# An antibody Fv against a DUF2789 domain-containing protein from Pseudomonadota

Target sequence (residues cited without a prefix): MQNHLRTLPELFAQLGLDETPEEFVRRHAPLAPDVALEEAPFWSDAQKAFLATELARDADWAILIDRLDARLRDAPDLPMH

Starting Fv (heavy chain H: and light chain L:, each numbered sequentially): VH: QVQLVQSGAEVKKPGSSVKVSCKASGGTLKSYVISWVRQAPGQGLEWMGWIIPRFGIKNYAQKFQGRVIITADESSNTAYMELNSLKSEDTAVYYCAKLERKKARDLNKSAAIYLGIWGQGTMVTVSS VL: DIVLTQTPLSLPVSLGDQASISCRSSQSLENSYGDSQLHWYLQKPGQSPKLLIYKVSNRQSGVPDRFSGSGSGTDFTLKISRVEAEDLGVYFCSQVDSDIQFTFGAGTKLELK

Folding the sequences together gives this model.
């Protein structure tokens, strides 16, 4: 019944990304308020399909995708950088 | 503000097929997940399947596998459910419904997944 | 396959009564994050179902606070503290799994004595 919990680096590996979540957010934030995360222009078509499917299925990845989404939209408040 | 408007009632003979339409307004169908649910007279709700039109991804309930075909037409902003080899037991109101995903405020909790916007229903009567 | 068993199937009440409806799942609905996708819908006569409560205990916008949901694991309850005429209809519990497959209880008809 209890599933193995996933991590953001594991999500990035599934997406074929080799940068850290922090580096990715720094490059792409802020995501415009009217753009859904899974439709953002920086994804490939395969990445969009994975994200959309995992969100719709409420799969193990869905909560991590929501966390990434929040970080991408929080750019005005993001950096203590 | 999103609405789903379904085609009108149908009377069918056993062994025939029915194709019910579900037109979206106030939004773009291809960005939705559309489920089909039926309700026999005086009975409960029975999920039939869903489609994600953007990617052509579908899933059917095992009971309907082989008899149901769910499709979408991006140009008309319309989803369809076709049920083949009709029997009298298929007499029901057929609904399309849009899946809603409500993010949790606490990012340590999962989003809610539910059927939030329903079409008005299409009565399909199968009688000889 | 998950089965949702609602009791009672018919619940006759007088206006102002407290009502309680049970939904029992054949297996735990708790996901890996400790959440349950257990929802309650109300279907009034001649209408499509409408979401009432989501994830066990959260009221949808516009739902009065006389409605409350509770439970965990396999056992869930919907309560109405003071039944009003607008509350009459059929109540369904539902669950959804990670393949977006929905299951509904058979329904509980809330009706006047």
């Amino acid at each position: 019944m209890q599933n193995h919990l996933r991590t953001l680096p594991e999500l990035f590996a599934q997406l074929g990304l080799d940068e850290t979540p922090e580096e990715f957010v720094r490059r792409h934030a802020p995501l415009a308020p009217d753009v859904a995360l899974e439709e953002a222009p920086f994804w490939s078509d395969a990445q969009k399909a994975f994200l959309a499917t995992e969100l719709a299925r409420d799969a193990d990845w869905a909560i991590l995708i929501d966390r990434l989404d929040a970080r991408l939209r929080d750019a005005p408040d993001l950096p203590m950088h | 503000q999103v609405q789903l408007v379904q085609s009108g009632a149908e009377v069918k003979k056993p062994g025939s097929s029915v194709k019910v339409s579900c037109k979206a307004s106030g939004g773009t169908l291809k960005s939705y997940v559309i489920s089909w649910v039926r309700q026999a007279p005086g009975q409960g709700l029975e999920w039939m399947g869903w489609i994600i039109p953007r990617f052509g991804i579908k899933n059917y309930a095992q009971k309907f596998q082989g008899r149901v075909i769910i499709t979408a037409d991006e140009s008309s902003n319309t989803a369809y459910m076709e049920l083949n080899s009709l029997k009298s037991e298929d007499t029901a109101v057929y609904y399309c419904a849009k899946l809603e995903r409500k993010k949790a405020r606490d990012l340590n909790k999962s989003a809610a997944i539910y059927l939030g916007i329903w079409g008005q229903g299409t009565m399909v009567t199968v009688s000889s | 396959d998950i089965v949702l068993t609602q009791t009672p199937l018919s619940l006759p009440v007088s206006l102002g009564d407290q009502a309680s409806i049970s939904c029992r799942s054949s297996q735990s609905l708790e996901n890996s994050y400790g959440d349950s996708q257990l929802h309650w819908y109300l279907q009034k006569p001649g209408q499509s179902p409408k979401l009432l409560i989501y994830k066990v205990s959260n009221r949808q916008s516009g739902v009065p606070d006389r409605f409350s949901g509770s439970g965990s694991g396999t056992d869930f309850t919907l309560k109405i503290s003071r039944v009003e005429a607008e509350d009459l209809g059929v109540y369904f519990c539902s669950q959804v799994d990670s393949d977006i497959q929905f299951t509904f209880g058979a329904g509980t008809k809330l009706e006047l004595k």

All structures and binding outcomes here were predicted by computation, not measured.

## H:isoleucine 113 to arginine

Predicted affinity rose with this CDR-H3 replacement, and the variant became the current lead. H:Ile113 had offered only nonpolar contact to the target's loop residue Asp58. Arginine formed a salt bridge with it, hydrogen-bonded to the Ala56 backbone and lay against Ala56 through Asp58. H:Leu99 also settled against Ala56, while L:Gln37 lost its hydrogen bond to Asp58. A long, positive side chain probably suited this mix of carboxylate and backbone.

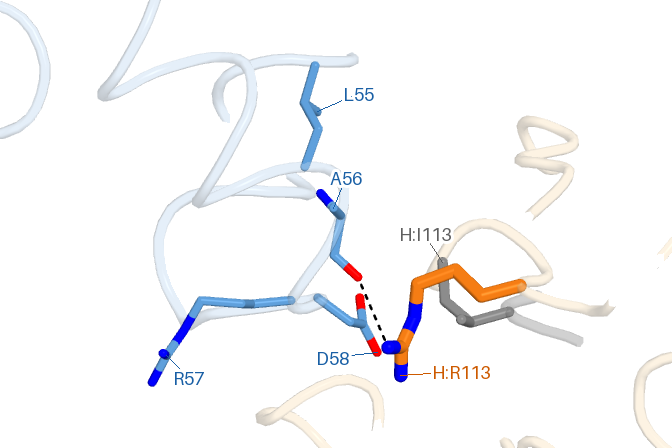
H:isoleucine 113 to arginine beside target Leu55, Ala56, Arg57 and Asp58, with the old side chain gray, the new one orange and target residues blue. These views use one predicted model apiece and draw its polar contacts as dashes; a bond that most other predictions lack is treated as absent in the text.

## H:phenylalanine 55 to tryptophan, H:isoleucine 57 to tyrosine and H:arginine 101 to tryptophan

Predicted affinity fell sharply, and the variant could not be placed reliably on the target. In CDR-H2, H:Phe55 had rested on Lys48 and Ala49, while H:Ile57 only grazed Thr53. In CDR-H3, H:Arg101 had bonded to the Leu55 backbone and paired with Asp66. Tryptophan cannot supply that charge, and the larger rings may have crowded the interface, but no single cause was isolated.

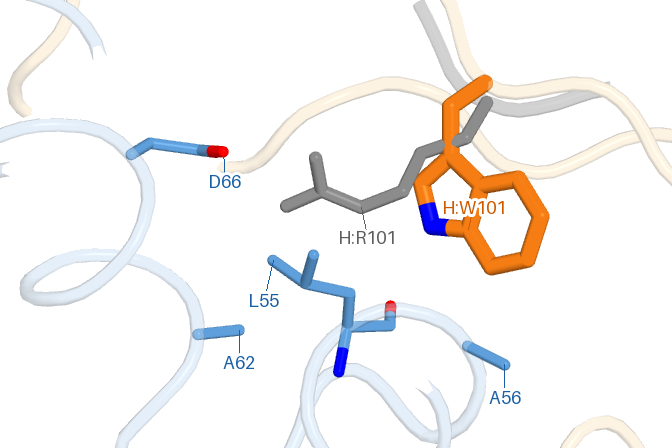
H:arginine 101 to tryptophan, overlaid on the earlier design's pose, with target Leu55, Ala56, Ala62 and Asp66.

## H:phenylalanine 55 to leucine, H:leucine 107 to asparagine and H:serine 110 to aspartate

This combination was computed to be strongly unfavorable and gave no dependable pose. It removed the ring lying on Lys48 and Ala49 and made polar the CDR-H3 side chain that had leaned on Arg67. It also put a negative charge where H:Ser110 had brushed Asp58 and Ile63. Lost packing and charge repulsion were both plausible causes.

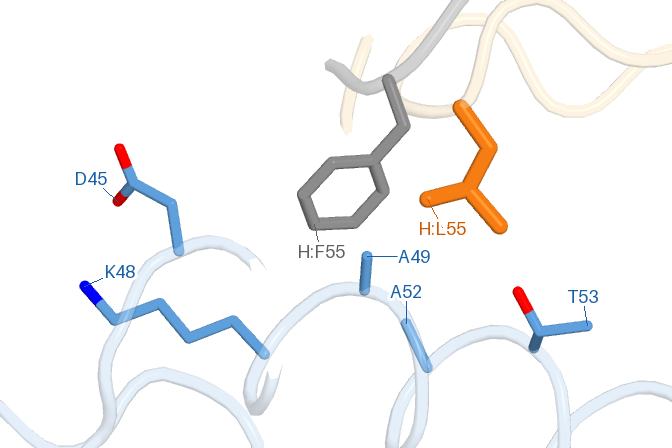
H:phenylalanine 55 to leucine, with target Asp45, Lys48, Ala49, Ala52 and Thr53.

## H:asparagine 108 to glutamate, H:alanine 111 to serine and L:serine 98 to glycine

Predicted affinity fell far below that of the current lead, leaving the binding geometry uncertain. H:Asn108 had hydrogen-bonded to Arg67, H:Ala111 had skimmed Asp66, and the backbone of L:Ser98 in CDR-L3 had bonded to Arg57. Glutamate might have paired with Arg67, but it also added negative charge near an acidic helix, and glycine may have loosened CDR-L3.

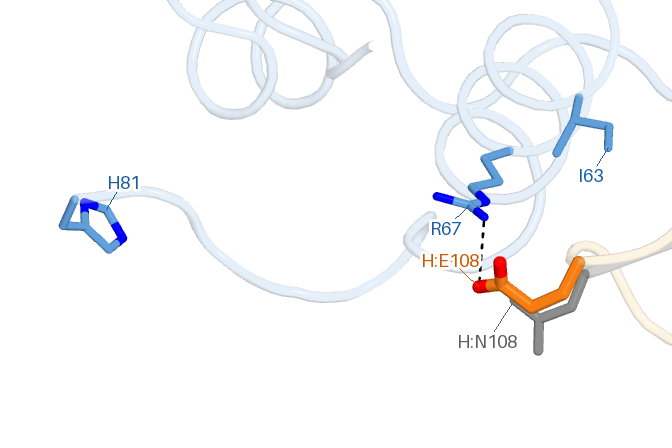
H:asparagine 108 to glutamate, with target Ile63, Arg67 and His81.

## H:phenylalanine 55 to valine, H:leucine 107 to aspartate and L:serine 32 to isoleucine

Together these replacements were computed to be unfavorable, and no trustworthy pose emerged. Valine and aspartate offered less nonpolar surface than the residues that had covered Lys48, Ala49 and Arg67, which may explain the loss. L:Ser32 in CDR-L1 had only glancing contact with the target's N-terminus.

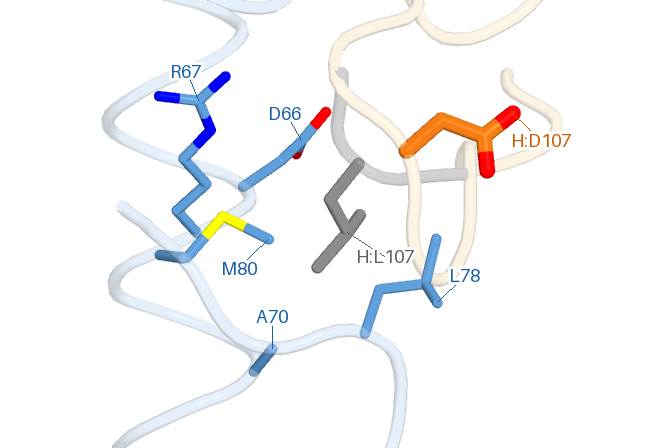
H:leucine 107 to aspartate, overlaid on the earlier design's pose, with target Asp66, Arg67, Ala70, Leu78 and Met80.

## H:leucine 107 to aspartate

Made alone, this replacement also caused predicted affinity to fall. The backbone hydrogen bond to Arg67 survived, but the packing against it disappeared and no salt bridge took its place. Leucine's value probably lay in covering the nonpolar part of the arginine, something an opposite charge did not make up for.

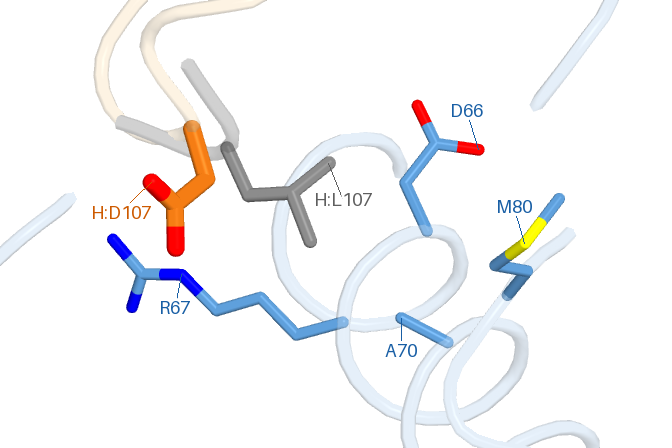
H:leucine 107 to aspartate, with target Asp66, Arg67, Ala70 and Met80.

## H:phenylalanine 55 to arginine, H:leucine 107 to alanine and H:serine 110 to glycine

A steep fall in predicted affinity followed, with no reliable pose. Arginine brought positive charge to a position beside Lys48, alanine removed most of the side chain that had met Arg67, and glycine may have made CDR-H3 more flexible. Their separate effects remained unknown.

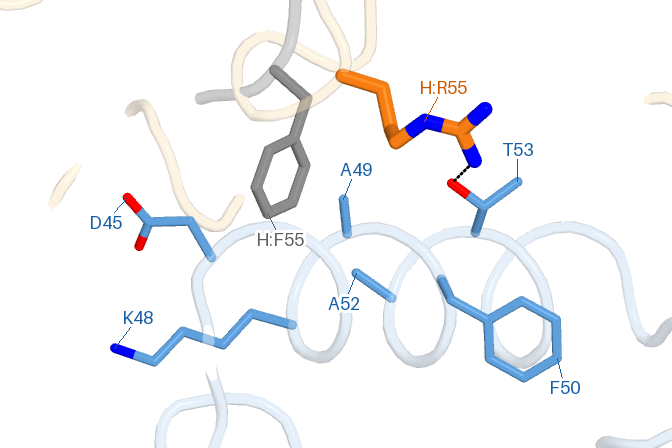
H:phenylalanine 55 to arginine, with target Asp45, Lys48, Ala49, Phe50, Ala52 and Thr53.

## H:leucine 29 to serine, H:aspartate 106 to serine and L:serine 98 to leucine

These replacements were computed to be favorable, and the variant became the current lead. Neither heavy-chain position touched the target consistently before or after, and L:Leu98 kept the backbone bond to Arg57. The gains lay elsewhere: H:Ile52 met Thr53, H:Leu107 reached Asp66, and H:Ser110 hydrogen-bonded to Asp58. Subtle loop adjustments or reduced negative charge may have helped, but the contacts singled out no replacement.

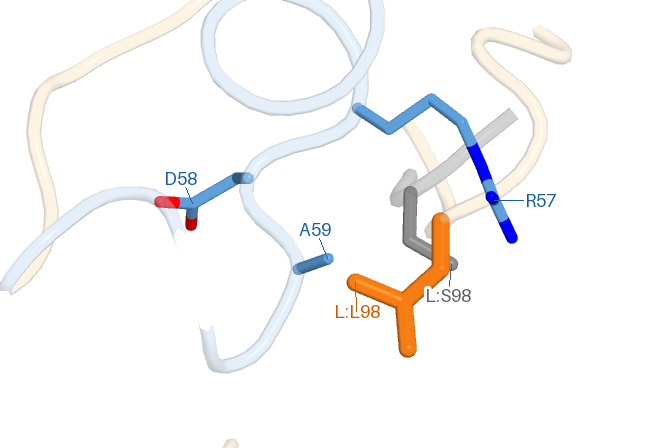
L:serine 98 to leucine, with target Arg57, Asp58 and Ala59.

## H:lysine 30 to tyrosine and H:alanine 104 to serine

Predicted affinity rose, making this variant the current lead. In CDR-H1, H:Lys30 had scarcely reached Glu39, whereas H:Tyr30 lay against it and bonded to it through the backbone. H:Ser31 also closed on Glu39, and H:Arg54 gained a salt bridge with Asp45. Position H:104 made no lasting contact either way. Closer seating of CDR-H1 probably helped, though either replacement could have contributed.

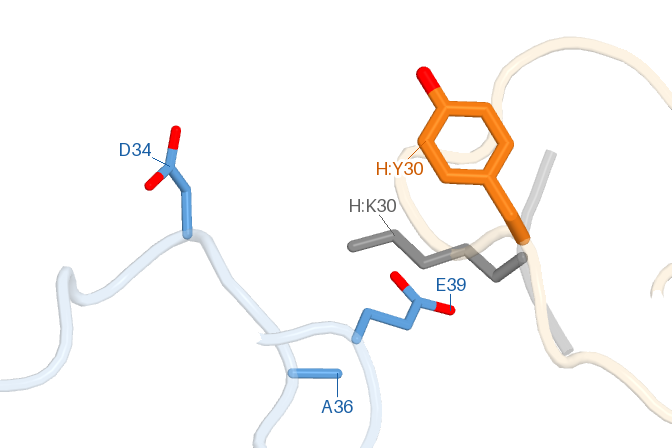
H:lysine 30 to tyrosine, with target Asp34, Ala36 and Glu39.

## H:tyrosine 30 to lysine and H:serine 110 to asparagine

This pair was computed to be unfavorable. Lysine retained both the packing and the backbone bond at Glu39, so neither required tyrosine. H:Asn110 touched and hydrogen-bonded to Asp58, which the current lead's serine only brushed. However, H:Ser31 lost its packing on Glu39 and the H:Arg54 bridge to Asp45 disappeared, losses that may have outweighed the new bond.

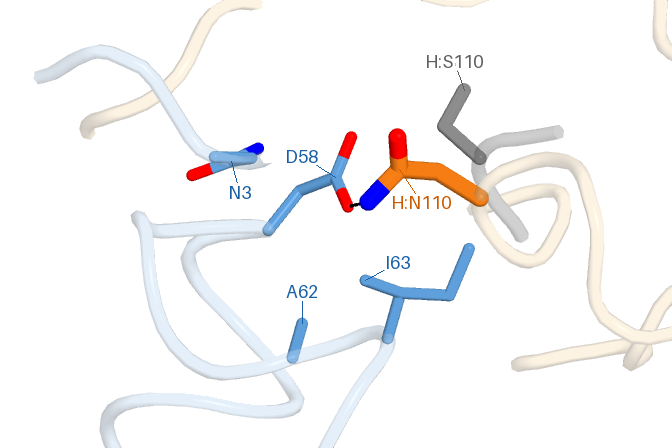
H:serine 110 to asparagine, with target Asn3, Asp58, Ala62 and Ile63.

## H:tyrosine 30 to glutamate and H:isoleucine 57 to leucine

Predicted affinity fell with these replacements. Glutamate preserved tyrosine's contacts with Glu39 but brought a like charge beside it, and H:Ser31 again lost its packing there. H:Leu57 grazed only Thr53, where isoleucine had also grazed Ala49. Tyrosine may have supported its neighbor better than either charged residue, though it was never replaced alone.

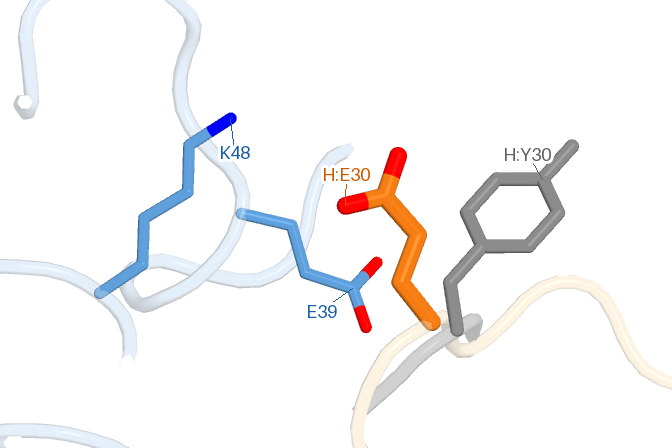
H:tyrosine 30 to glutamate, with target Glu39 and Lys48.

## H:serine 29 to tyrosine, H:asparagine 108 to leucine and L:asparagine 31 to aspartate

The variant was computed to be unfavorable. In the current lead, H:Ser29 hydrogen-bonded to Glu39 and H:Asn108 to Arg67. Their replacements made only faint contact, and H:Ser31 no longer packed against Glu39. Position L:31 had no stable contact in either form. The lost hydrogen bonds were the likeliest explanation.

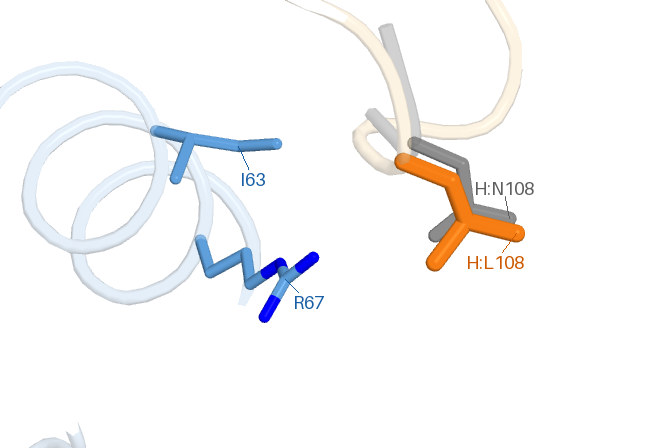
H:asparagine 108 to leucine, with target Ile63 and Arg67.

## H:serine 31 to phenylalanine

Predicted affinity fell with this single CDR-H1 replacement. Serine had hydrogen-bonded to Glu39 through both backbone and side chain. Phenylalanine spread across Glu38, Glu39, Lys48 and Ala52 but kept neither bond. H:Arg54 also lost its Asp45 salt bridge, along with its unfavorable proximity to Lys48. Broader packing apparently could not replace the polar contacts.

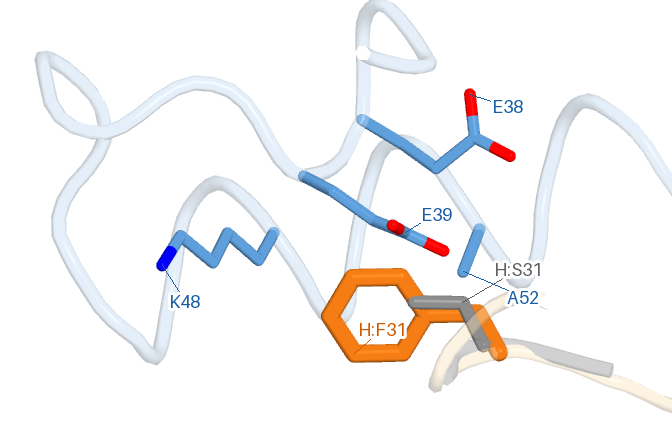
H:serine 31 to phenylalanine, with target Glu38, Glu39, Lys48 and Ala52.

## H:valine 33 to leucine, H:leucine 99 to aspartate and L:tyrosine 33 to phenylalanine

This set was computed to be highly unfavorable, and its pose was unresolved. H:Leu99 had rested on Ala56, H:Val33 had lightly touched it, and L:Tyr33 had lain against Ile63. A charge against the nonpolar Ala56 was a plausible culprit, but the added bulk at H:33 or the missing hydroxyl at L:33 could also have mattered.

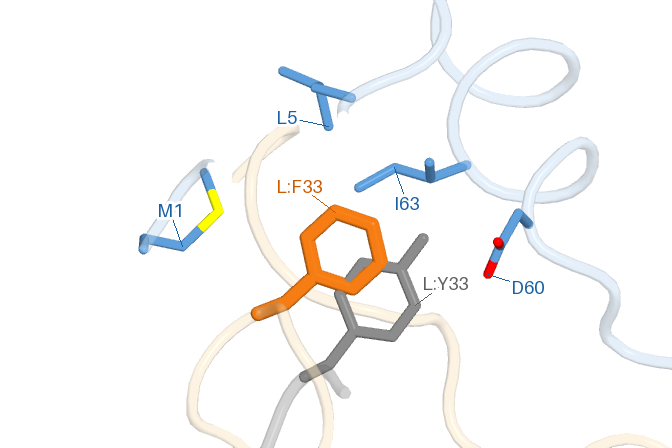
L:tyrosine 33 to phenylalanine, with target Met1, Leu5, Asp60 and Ile63.

## H:serine 110 to proline

Predicted affinity was essentially unchanged, and the current lead was kept. Proline nestled against Asp58 and Ile63, where serine had only skimmed Asp58. This CDR-H3 position appeared to tolerate a rigid ring, but the extra contact brought no net benefit.

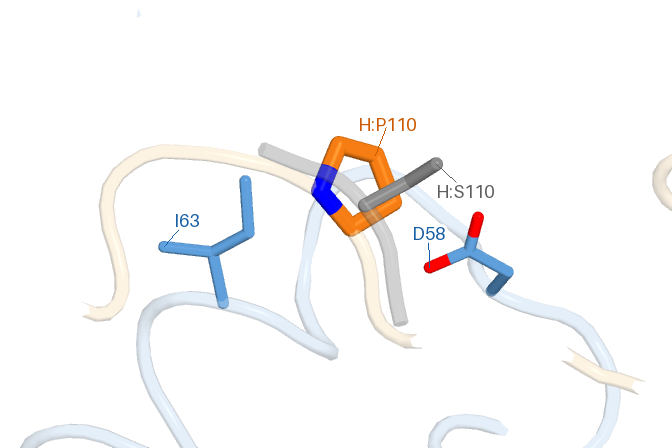
H:serine 110 to proline, with target Asp58 and Ile63.

## H:lysine 103 to histidine and L:glutamine 37 to tyrosine

Predicted affinity fell markedly. H:Lys103 in CDR-H3 had lain along Asp66 and formed a salt bridge with Asp69, whereas the shorter, mostly neutral histidine only hydrogen-bonded to Asp66. L:Tyr37 gained packing and a hydrogen bond at Asp58, which glutamine had hardly reached, while H:Ser29 lost its bond to Glu39. The missing salt bridge probably mattered, though the tyrosine was not tested separately.

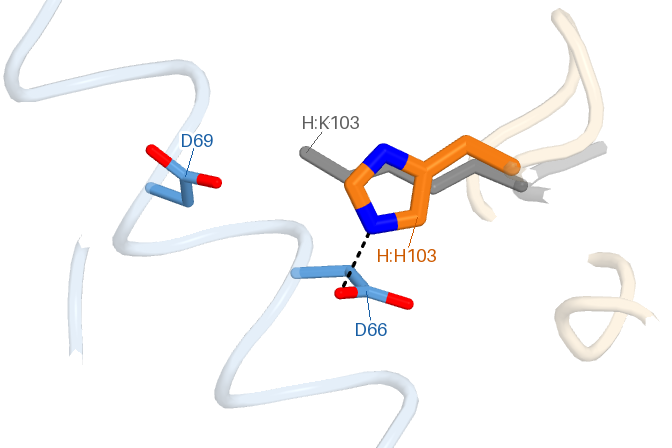
H:lysine 103 to histidine, with target Asp66 and Asp69.

## The best design and what the target favors

The best design combined H:Ser29, H:Tyr30, H:Ser104, H:Ser106, H:Arg113 and L:Leu98. Its predicted affinity was far above that of the starting Fv, and its interface was modelled with confidence.

Final sequence: VH: QVQLVQSGAEVKKPGSSVKVSCKASGGTSYSYVISWVRQAPGQGLEWMGWIIPRFGIKNYAQKFQGRVIITADESSNTAYMELNSLKSEDTAVYYCAKLERKKSRSLNKSAARYLGIWGQGTMVTVSS VL: DIVLTQTPLSLPVSLGDQASISCRSSQSLENSYGDSQLHWYLQKPGQSPKLLIYKVSNRQSGVPDRFSGSGSGTDFTLKISRVEAEDLGVYFCSQVDLDIQFTFGAGTKLELK

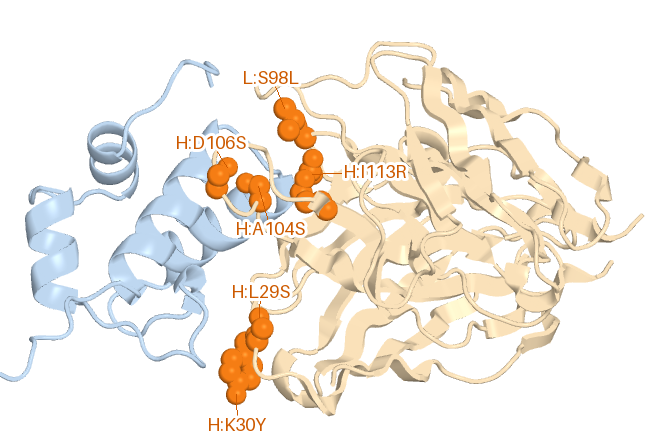
The whole final complex, with the target pale blue, the binder pale orange and side chains that differ from the start as orange spheres.

The predictions favored long, positive side chains facing the target's aspartates: H:Arg113 at Asp58, H:Arg101 at Asp66, H:Lys103 at Asp69 and H:Arg54 at Asp45. Only H:Arg113 was tested alone. At Glu39 they favored small hydrogen-bonding residues, H:Ser31 most clearly and probably H:Ser29, with H:Tyr30 between them. Arg67 was best served by nonpolar H:Leu107 alongside the hydrogen bond from H:Asn108.

The remaining modelled interface set H:Phe55 on Lys48 and Ala49, H:Ile52 on Thr53, H:Leu99 and L:Ile100 on Ala56, and L:Tyr33 on Ile63. Arg57 was held by L:Asp99 and the L:Leu98 backbone. Every variant lacking H:Phe55 lost a dependable pose, although each carried other replacements too.

The predictions argued against aspartate at H:107 and a bulky ring at H:31. With less certainty, they also disfavored giving up the CDR-H3 positive charges or adding acidic residues near Glu39, Ala56 or Asp58. Extra contact was not expected to improve binding when it came at the cost of existing hydrogen bonds or salt bridges.